# Reading an antibody interface on a molybdopterin synthase sulfur carrier

The target is the sulfur carrier subunit of molybdopterin synthase from Actinomycetes, a small protein that delivers sulfur during molybdenum cofactor synthesis.

Target sequence: MAAPAVTVRYFAGARAAAGVDTETRTAGTLAELVEQVVAAHGERLERVLTACSFLVDGTQTRDRSLKLQPGVVVDVLPPFAGG

The binder is an antibody Fv, with heavy (HC) and light (LC) variable domains numbered sequentially along each chain.

Starting design: VH: QVQLPESGPRLVKPSETLSLTCSVSGERIPLQISQDTWIRQHPGKGLEWIGNIELEGPPKYSPSLKTRLTISIDTSKNQFYLRLNSATAADTAVYYCARYQQIINHEENTVQYTAVWGQGTTVTVSS VL: DIVMTQSPLSLPVTPGEPASISCRSSQSLEDEFGFTYFDWYLQKPGQSPQLLIYLVSNRVSGVPDRFSGSGSGTYFTLKISRVEAEDVGVYYCMQSTQSPYTFGQGTKVEIK

Structure prediction before any mutation:
Amino acid sequence: MAAPAVTVRYFAGARAAAGVDTETRTAGTLAELVEQVVAAHGERLERVLTACSFLVDGTQTRDRSLKLQPGVVVDVLPPFAGG
Amino acid sequence: QVQLPESGPRLVKPSETLSLTCSVSGERIPLQISQDTWIRQHPGKGLEWIGNIELEGPPKYSPSLKTRLTISIDTSKNQFYLRLNSATAADTAVYYCARYQQIINHEENTVQYTAVWGQGTTVTVSS
Amino acid sequence: DIVMTQSPLSLPVTPGEPASISCRSSQSLEDEFGFTYFDWYLQKPGQSPQLLIYLVSNRVSGVPDRFSGSGSGTYFTLKISRVEAEDVGVYYCMQSTQSPYTFGQGTKVEIK
Repeated sequence: MAAPAVTVRYFAGARAAAGVDTETRTAGTLAELVEQVVAAHGERLERVLTACSFLVDGTQTRDRSLKLQPGVVVDVLPPFAGG
Repeated sequence: QVQLPESGPRLVKPSETLSLTCSVSGERIPLQISQDTWIRQHPGKGLEWIGNIELEGPPKYSPSLKTRLTISIDTSKNQFYLRLNSATAADTAVYYCARYQQIINHEENTVQYTAVWGQGTTVTVSS
Repeated sequence: DIVMTQSPLSLPVTPGEPASISCRSSQSLEDEFGFTYFDWYLQKPGQSPQLLIYLVSNRVSGVPDRFSGSGSGTYFTLKISRVEAEDVGVYYCMQSTQSPYTFGQGTKVEIK
């Protein structure tokens, strides 16, 4: 079974670190998606993502094992505040 | 419009627990990314951050209050709470709740903030 | 704790004229990811505070464009290009880069 195609949208500092606004990836879980985008965009994005919130089709999640459905949109949002 | 009335006892005796509820109503946008915050204002003074909580995360507390402080949320009631144990006269203040949201503008691919504050409630800690 | 120092503390204004408030932090408000968590609030007489500007320079929806914020590092400015009577109140700067989050002492803006 082919892994689902998902859309990733980057905002604010995550957009700057990724160097793109949006992209399509093929990933079955949020963890797999994070691995792919870090591999593609580098260490700066990896560090920025530790501070970011993730929305999966508008629902916030911290569960990196979350299975992704085909056509889902993952939004990468800045934190409300620092540490 | 969005409203955040604070409720709870307005007079608290020393050593007792100060307990407040923020009830949120009138929201038109689903609450997917939000931060629920408590702030207080002592008589004649400026603003002091107490703490906040996000839906899927641990609460964050002001270090000076953290040993006495609990902030929690009940999404089914759309409420969030402040509990401050072992109250003293120094805790006398107007207490505000506030809800911050990040809203995605899909047309511009931008994120915008909103913040709505309650009207504030005066809590007096006195014998 | 990061100390936020506003200047001036009292600002009498004439409607139609510009006004400016500065805020200085005891250390840089830029975090390791490049975010500067600096906000401006207005507390009008008898009301709760309201957020005007977030992340240094972004106006909250509904805030008039006569309000603008700028700055970086440790020094930040709120400008009102033409003050109106409805702009009176106490203005607070606030940092949320580092816990505890702290406010400036306030600038009272009032009509001369």

The site spans a face of strands bearing Arg9, Phe11, Asp75 and Leu77, a stretch around Gln60, and the C-terminal tail from Pro78 to Gly83. Binder residues carry HC or LC throughout, and unlabelled ones belong to the target.

All structures and effects described here are computed, not measured. Each candidate is built from and compared with the current lead, initially the starting design.

## HC Tyr113→Phe

Predicted binding is unchanged, and the starting design remains the lead. HC Tyr113 only grazes Pro79 and Phe80, while phenylalanine rests against Pro78 and Phe80. The hydroxyl appears dispensable here.

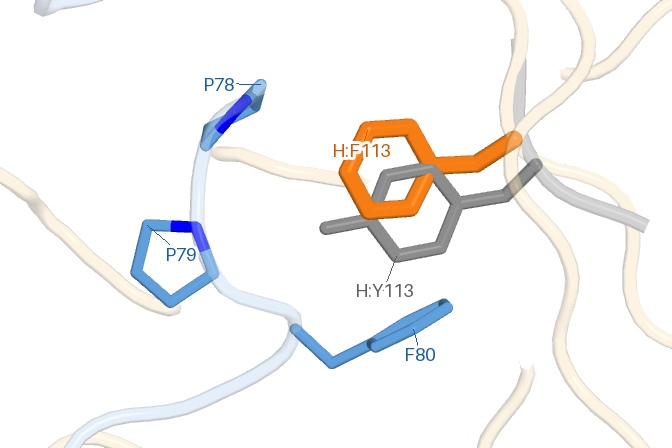
HC Tyr113→Phe beside Pro78, Pro79 and Phe80, with the old side chain gray, the new one orange and target residues blue. These views use one predicted model apiece and draw its polar contacts as dashes; only those that persist from model to model count as bonds in the text.

## HC Asn109→Leu

This candidate comes out level in the prediction and is set aside. A backbone hydrogen bond to Arg15 gives way to leucine contacts with Arg9, Phe11 and Asp21. LC Glu32 gains a salt bridge to Arg47, but packing elsewhere is lost, so the changes may cancel.

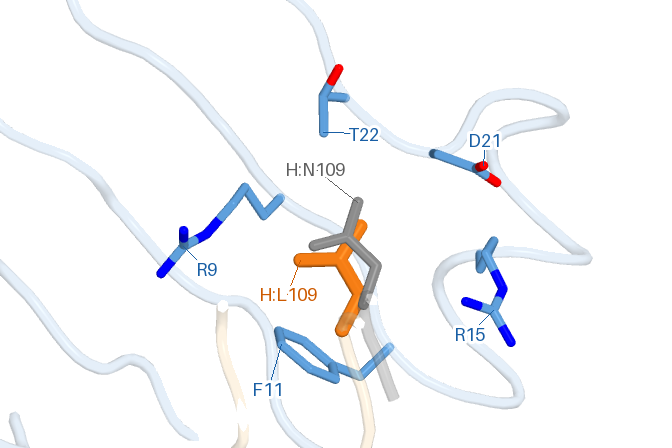
HC Asn109→Leu near Arg9, Phe11, Arg15 and Asp21.

## HC Glu56→Gln

Removing this charge leaves predicted binding about the same, and the lead stands. The glutamate touches and hydrogen-bonds with Arg62, whereas glutamine turns to Gln60 and bonds to its backbone. One polar contact seems to substitute for another.

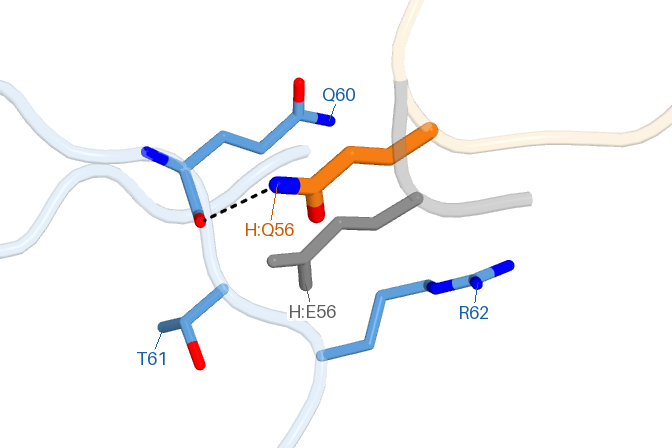
HC Glu56→Gln with Gln60, Thr61 and Arg62.

## HC Ile33→Leu + HC Gln102→Met

Together these replacements are predicted to bind more tightly, and the pair becomes the current lead. HC Gln102 touches Phe80 and hydrogen-bonds to the Pro78 backbone. Methionine gives up that bond but lies against Leu77, Pro78 and Phe80, a nonpolar patch that plausibly suits its flexible, greasy side chain.

HC Ile33 reaches Leu55, Gln60, Leu77 and Phe80, while leucine keeps only Gln60, adding a hydrogen bond through its own backbone. Neighboring HC Gln32 now meets Thr59 and Gln60 and bonds to the Gln60 backbone. Either replacement, or both, could account for the gain.

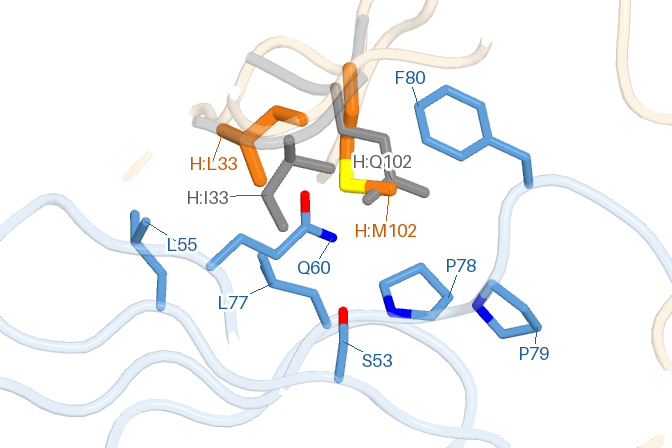
HC Ile33→Leu + HC Gln102→Met with Leu55, Gln60, Leu77, Pro78 and Phe80.

## HC Tyr100→Gln

Predicted binding is weaker, so the tyrosine stays. Both side chains touch Phe80, but an amide is probably a poorer partner for that ring than another aromatic. HC Gln32 also loses its hold on Thr59 and Gln60.

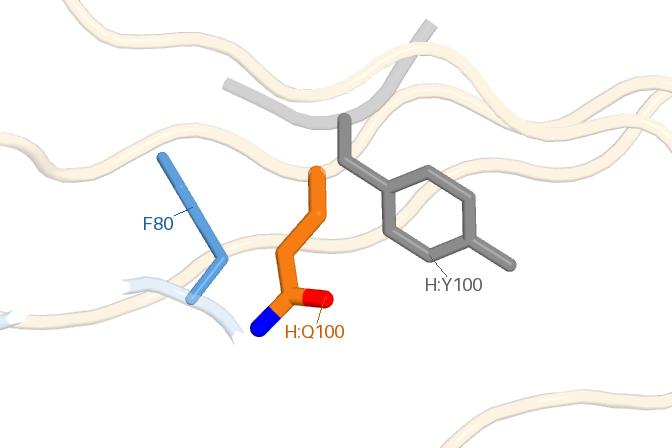
HC Tyr100→Gln next to Phe80.

## HC Glu54→Lys + LC Ser99→Asn

The pair comes out behind in the prediction and is dropped. HC Glu54 leans on Phe80 and LC Ser99 brushes Gly83, but neither new residue keeps a consistent contact. Lysine may be unwelcome near the positive Arg62, though the two effects cannot be separated.

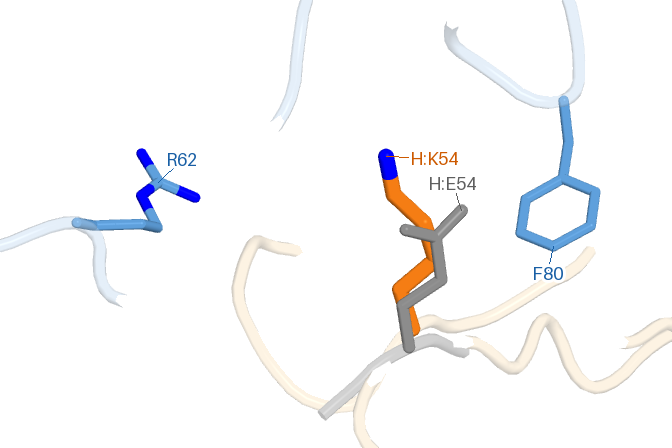
HC Glu54→Lys with Arg62 and Phe80.

## LC Tyr37→Leu

Predicted binding holds steady, as does the lead. Tyrosine covers Ala81 and Gly82, and leucine only Ala81. HC Gln35 and HC Thr37 gain hydrogen bonds to the Gly83 backbone while HC Lys60 loses its bond to Gly82, suggesting that the tail can settle in more than one way.

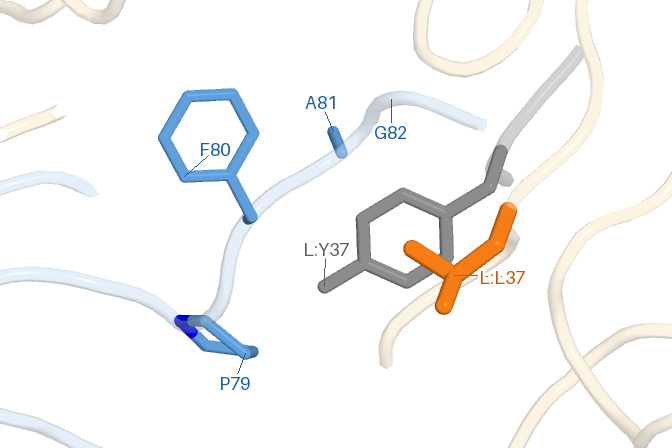
LC Tyr37→Leu along the tail from Pro79 to Gly82.

## HC Lys60→Arg

The prediction shows no real difference, and lysine is retained. Its hydrogen bond to the Gly82 backbone disappears, and arginine finds no lasting partner. That bond apparently contributes little by itself.

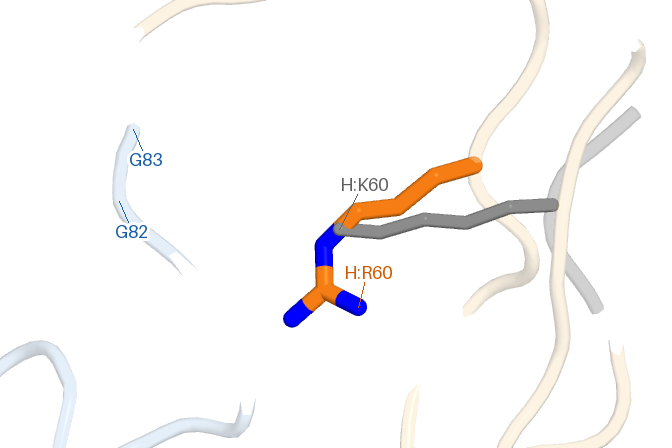
HC Lys60→Arg near Gly82 and Gly83.

## LC Phe33→Ile

This candidate ties with the lead in the prediction and is not kept. Both residues rest against Val48 in a target helix, so a nonpolar side chain seems sufficient, with or without a ring.

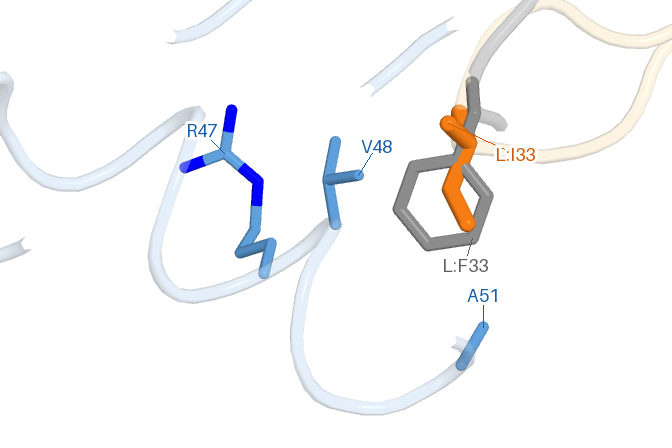
LC Phe33→Ile facing Arg47, Val48 and Ala51.

## HC Gln32→Ser + LC Thr97→Ile

These replacements are predicted to destabilize the complex, and neither is carried forward. The shorter serine still touches Gln60 but loses the glutamine's Thr59 contact and its hydrogen bond to the Gln60 backbone. LC Ile97 preserves the backbone bond to Gly83, although HC Lys60 and LC Tyr101 both let go of Gly82. Losses at either end of the site could be responsible.

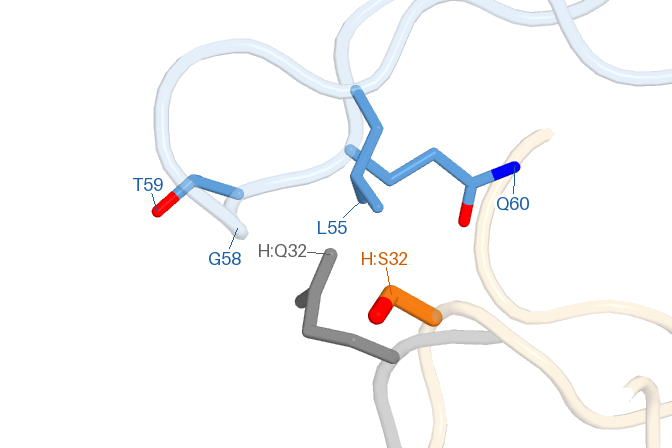
HC Gln32→Ser beside Gly58, Thr59 and Gln60.

## LC Gln98→Asp

Predicted binding is unchanged, leaving the lead in place. Both residues merely skim Gly83, probably too lightly for the new charge to matter.

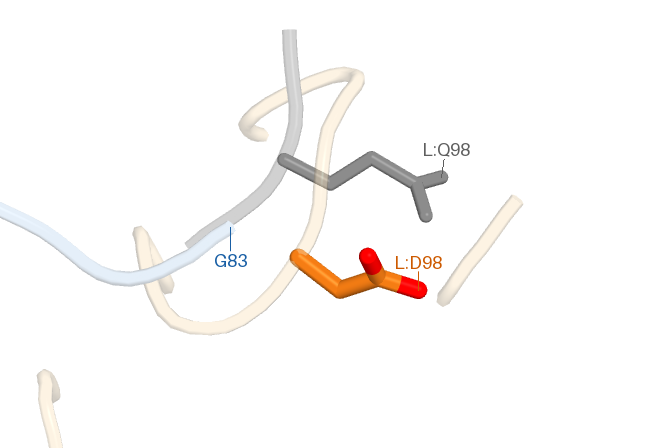
LC Gln98→Asp near Gly83.

## HC Tyr113→Phe, with HC Leu33 and HC Met102 present

In this setting, too, the replacement is neutral in the prediction and is passed over. Either ring sits against Phe80, again suggesting that the hydroxyl adds little.

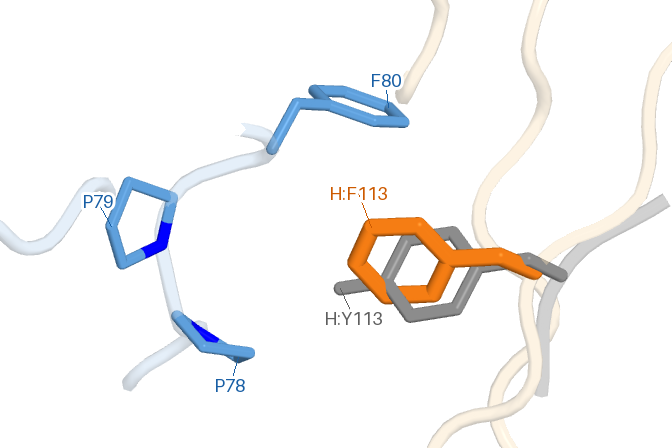
HC Tyr113→Phe with Pro78, Pro79 and Phe80.

## HC Asn109→Asp

This candidate is predicted to bind more weakly and is discarded. In the current lead, the asparagine hydrogen-bonds to the backbones of Tyr10 and Asp21 and contacts Phe11 and Arg15. Aspartate loses these contacts and puts a negative charge close to Asp21, while HC Gln32 and HC Leu33 lose their bonds to Gln60. Since uncharged leucine is tolerated in the starting design, repulsion is a likely cause.

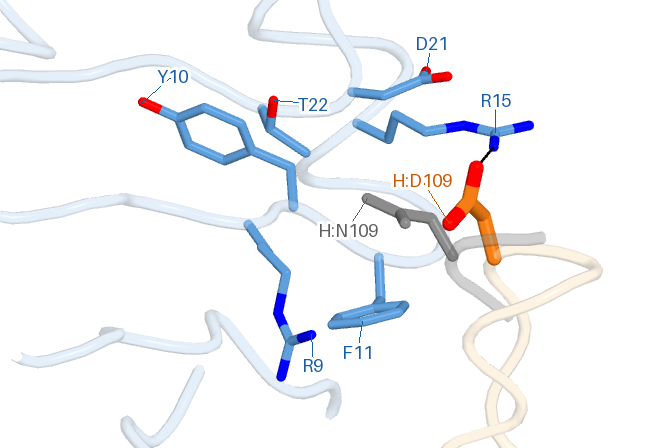
HC Asn109→Asp among Tyr10, Phe11, Arg15 and Asp21.

## HC Leu33→Phe + LC Phe35→Trp

Predicted binding is sharply reduced, and the lead keeps both smaller residues. HC Phe33 spreads across Ser53, Leu55, Gln60, Leu77 and Phe80, but the position's backbone bond to Gln60 goes, along with the HC Gln32 contacts at Thr59 and Gln60. LC Trp35 keeps Ala12 and trades Gly13 for Pro78. The extra bulk at one or both positions may push the interface out of register, even as it reaches more residues.

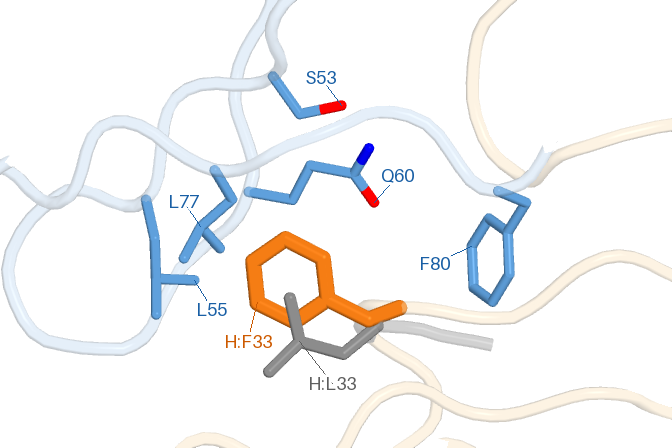
HC Leu33→Phe against Ser53, Leu55, Gln60, Leu77 and Phe80.

## LC Tyr101→Pro

The candidate comes out even in the prediction, so the lead is unaltered. Proline gives up the tyrosine's Ala81 contact and Gly82 hydrogen bond, and HC Lys60 releases Gly82 too. The contacts do not explain why these losses cost so little.

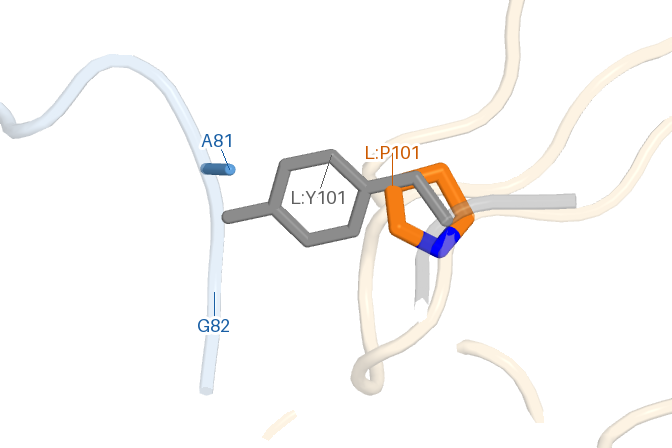
LC Tyr101→Pro beside Ala81 and Gly82.

## HC Lys60→Arg + HC Ile104→Val

Predicted binding is weaker with this pair, which is left behind. Arginine only brushes Ala81 and Gly82, without the lysine's hydrogen bond. Valine touches Phe11 and Leu77 as isoleucine does, but with one carbon fewer, and the grip around Gln60 loosens. Because the arginine is neutral alone, suspicion falls on valine underfilling its space, although it is never tested separately.

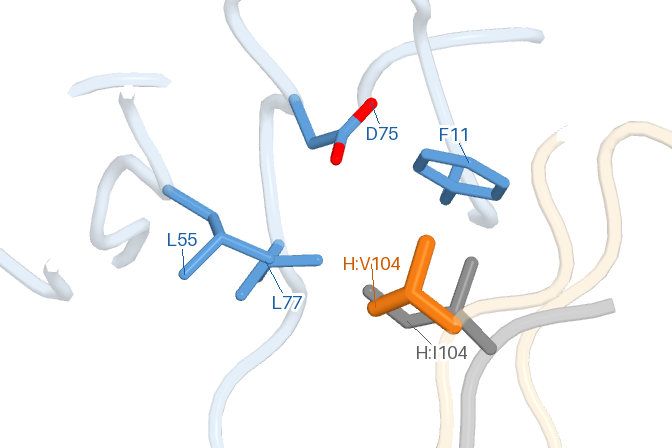
HC Ile104→Val with Phe11, Leu55, Asp75 and Leu77.

## HC Met102→Leu

Leucine comes out behind in the prediction, so methionine stays. It keeps Pro78 and Phe80 but misses Leu77. HC Leu33 picks up Leu77 and Phe80, while HC Gln32 slips from Thr59 and Gln60 to Gly58. Neither leucine nor the original glutamine contacts Leu77, which suggests that methionine's long nonpolar reach matters.

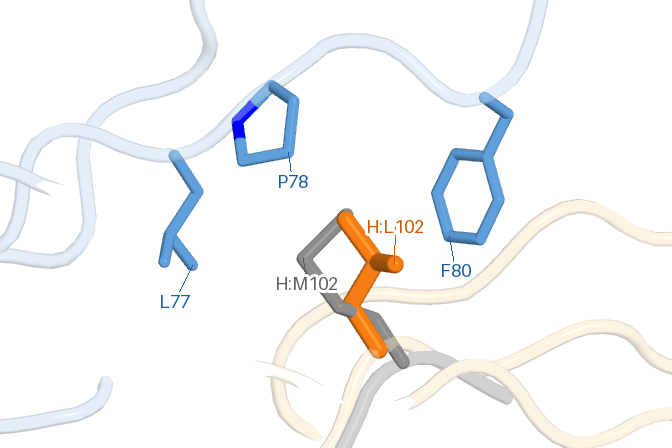
HC Met102→Leu with Leu77, Pro78 and Phe80.

## HC His106→Tyr

Predicted binding is improved, and this candidate takes over as the current lead. Histidine touches and hydrogen-bonds to Arg9 alone. Tyrosine lies against both Arg9 and Phe11 and hydrogen-bonds to Asp75, so its larger ring and hydroxyl seem well matched to this mixed surface. HC Val111 leaves Phe11, but HC Asn109 adds a backbone bond with Ala12 and HC Gln32 adds one to the Gly58 backbone.

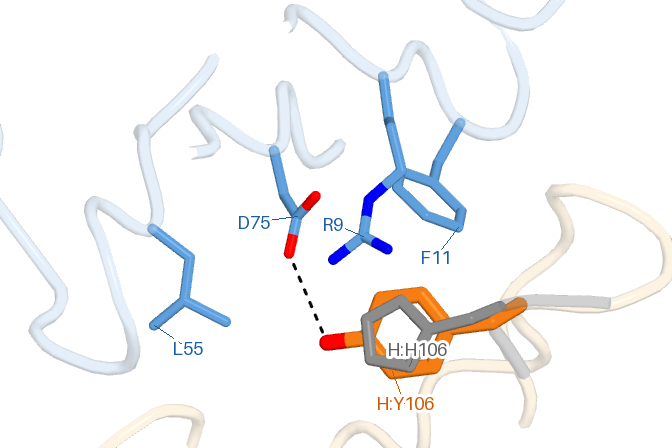
HC His106→Tyr with Arg9, Phe11, Leu55 and Asp75.

## The final design

The best design carries HC Ile33→Leu + HC Gln102→Met + HC His106→Tyr. Its interface is modelled with confidence, and its predicted binding is far stronger than that of the starting design.

Final sequence: VH: QVQLPESGPRLVKPSETLSLTCSVSGERIPLQLSQDTWIRQHPGKGLEWIGNIELEGPPKYSPSLKTRLTISIDTSKNQFYLRLNSATAADTAVYYCARYQMIINYEENTVQYTAVWGQGTTVTVSS VL: DIVMTQSPLSLPVTPGEPASISCRSSQSLEDEFGFTYFDWYLQKPGQSPQLLIYLVSNRVSGVPDRFSGSGSGTYFTLKISRVEAEDVGVYYCMQSTQSPYTFGQGTKVEIK

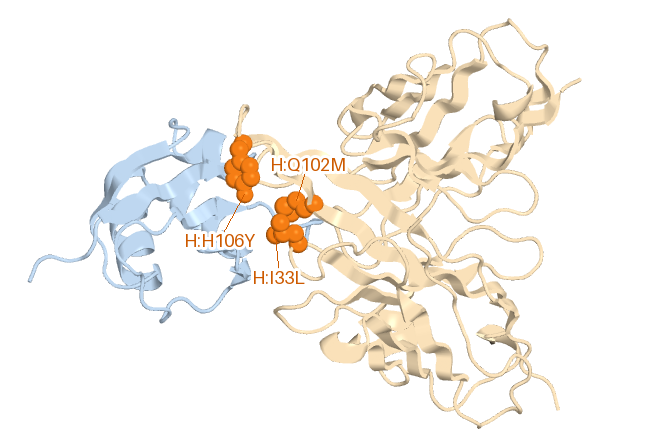
The final complex, with the target pale blue, the binder pale orange and side chains that differ from the start as orange spheres.

## What this target wants from a binder

The predictions favor nonpolar cover over Leu77, Pro78 and Phe80, with a long, flexible methionine at HC 102 and an aromatic at HC 100. On the strands, they favor tyrosine at HC 106 to span Arg9, Phe11 and Asp75, and probably isoleucine over valine at HC 104.

Around Gln60, the favored arrangement has HC Gln32 and HC Leu33 both making hydrogen bonds, and most candidates predicted to be weaker disturb it. The tail's end is held by backbone bonds from LC Ser96 and LC Thr97, while nearby side chains at LC 37, LC 98, LC 101 and HC 60 tolerate the single replacements tried.

The predictions argue against a negative charge at HC 109 beside Asp21, and against enlarging HC 33 and LC 35 together. Lysine at HC 54 and serine at HC 32 also deserve caution, though each is seen only as part of a pair.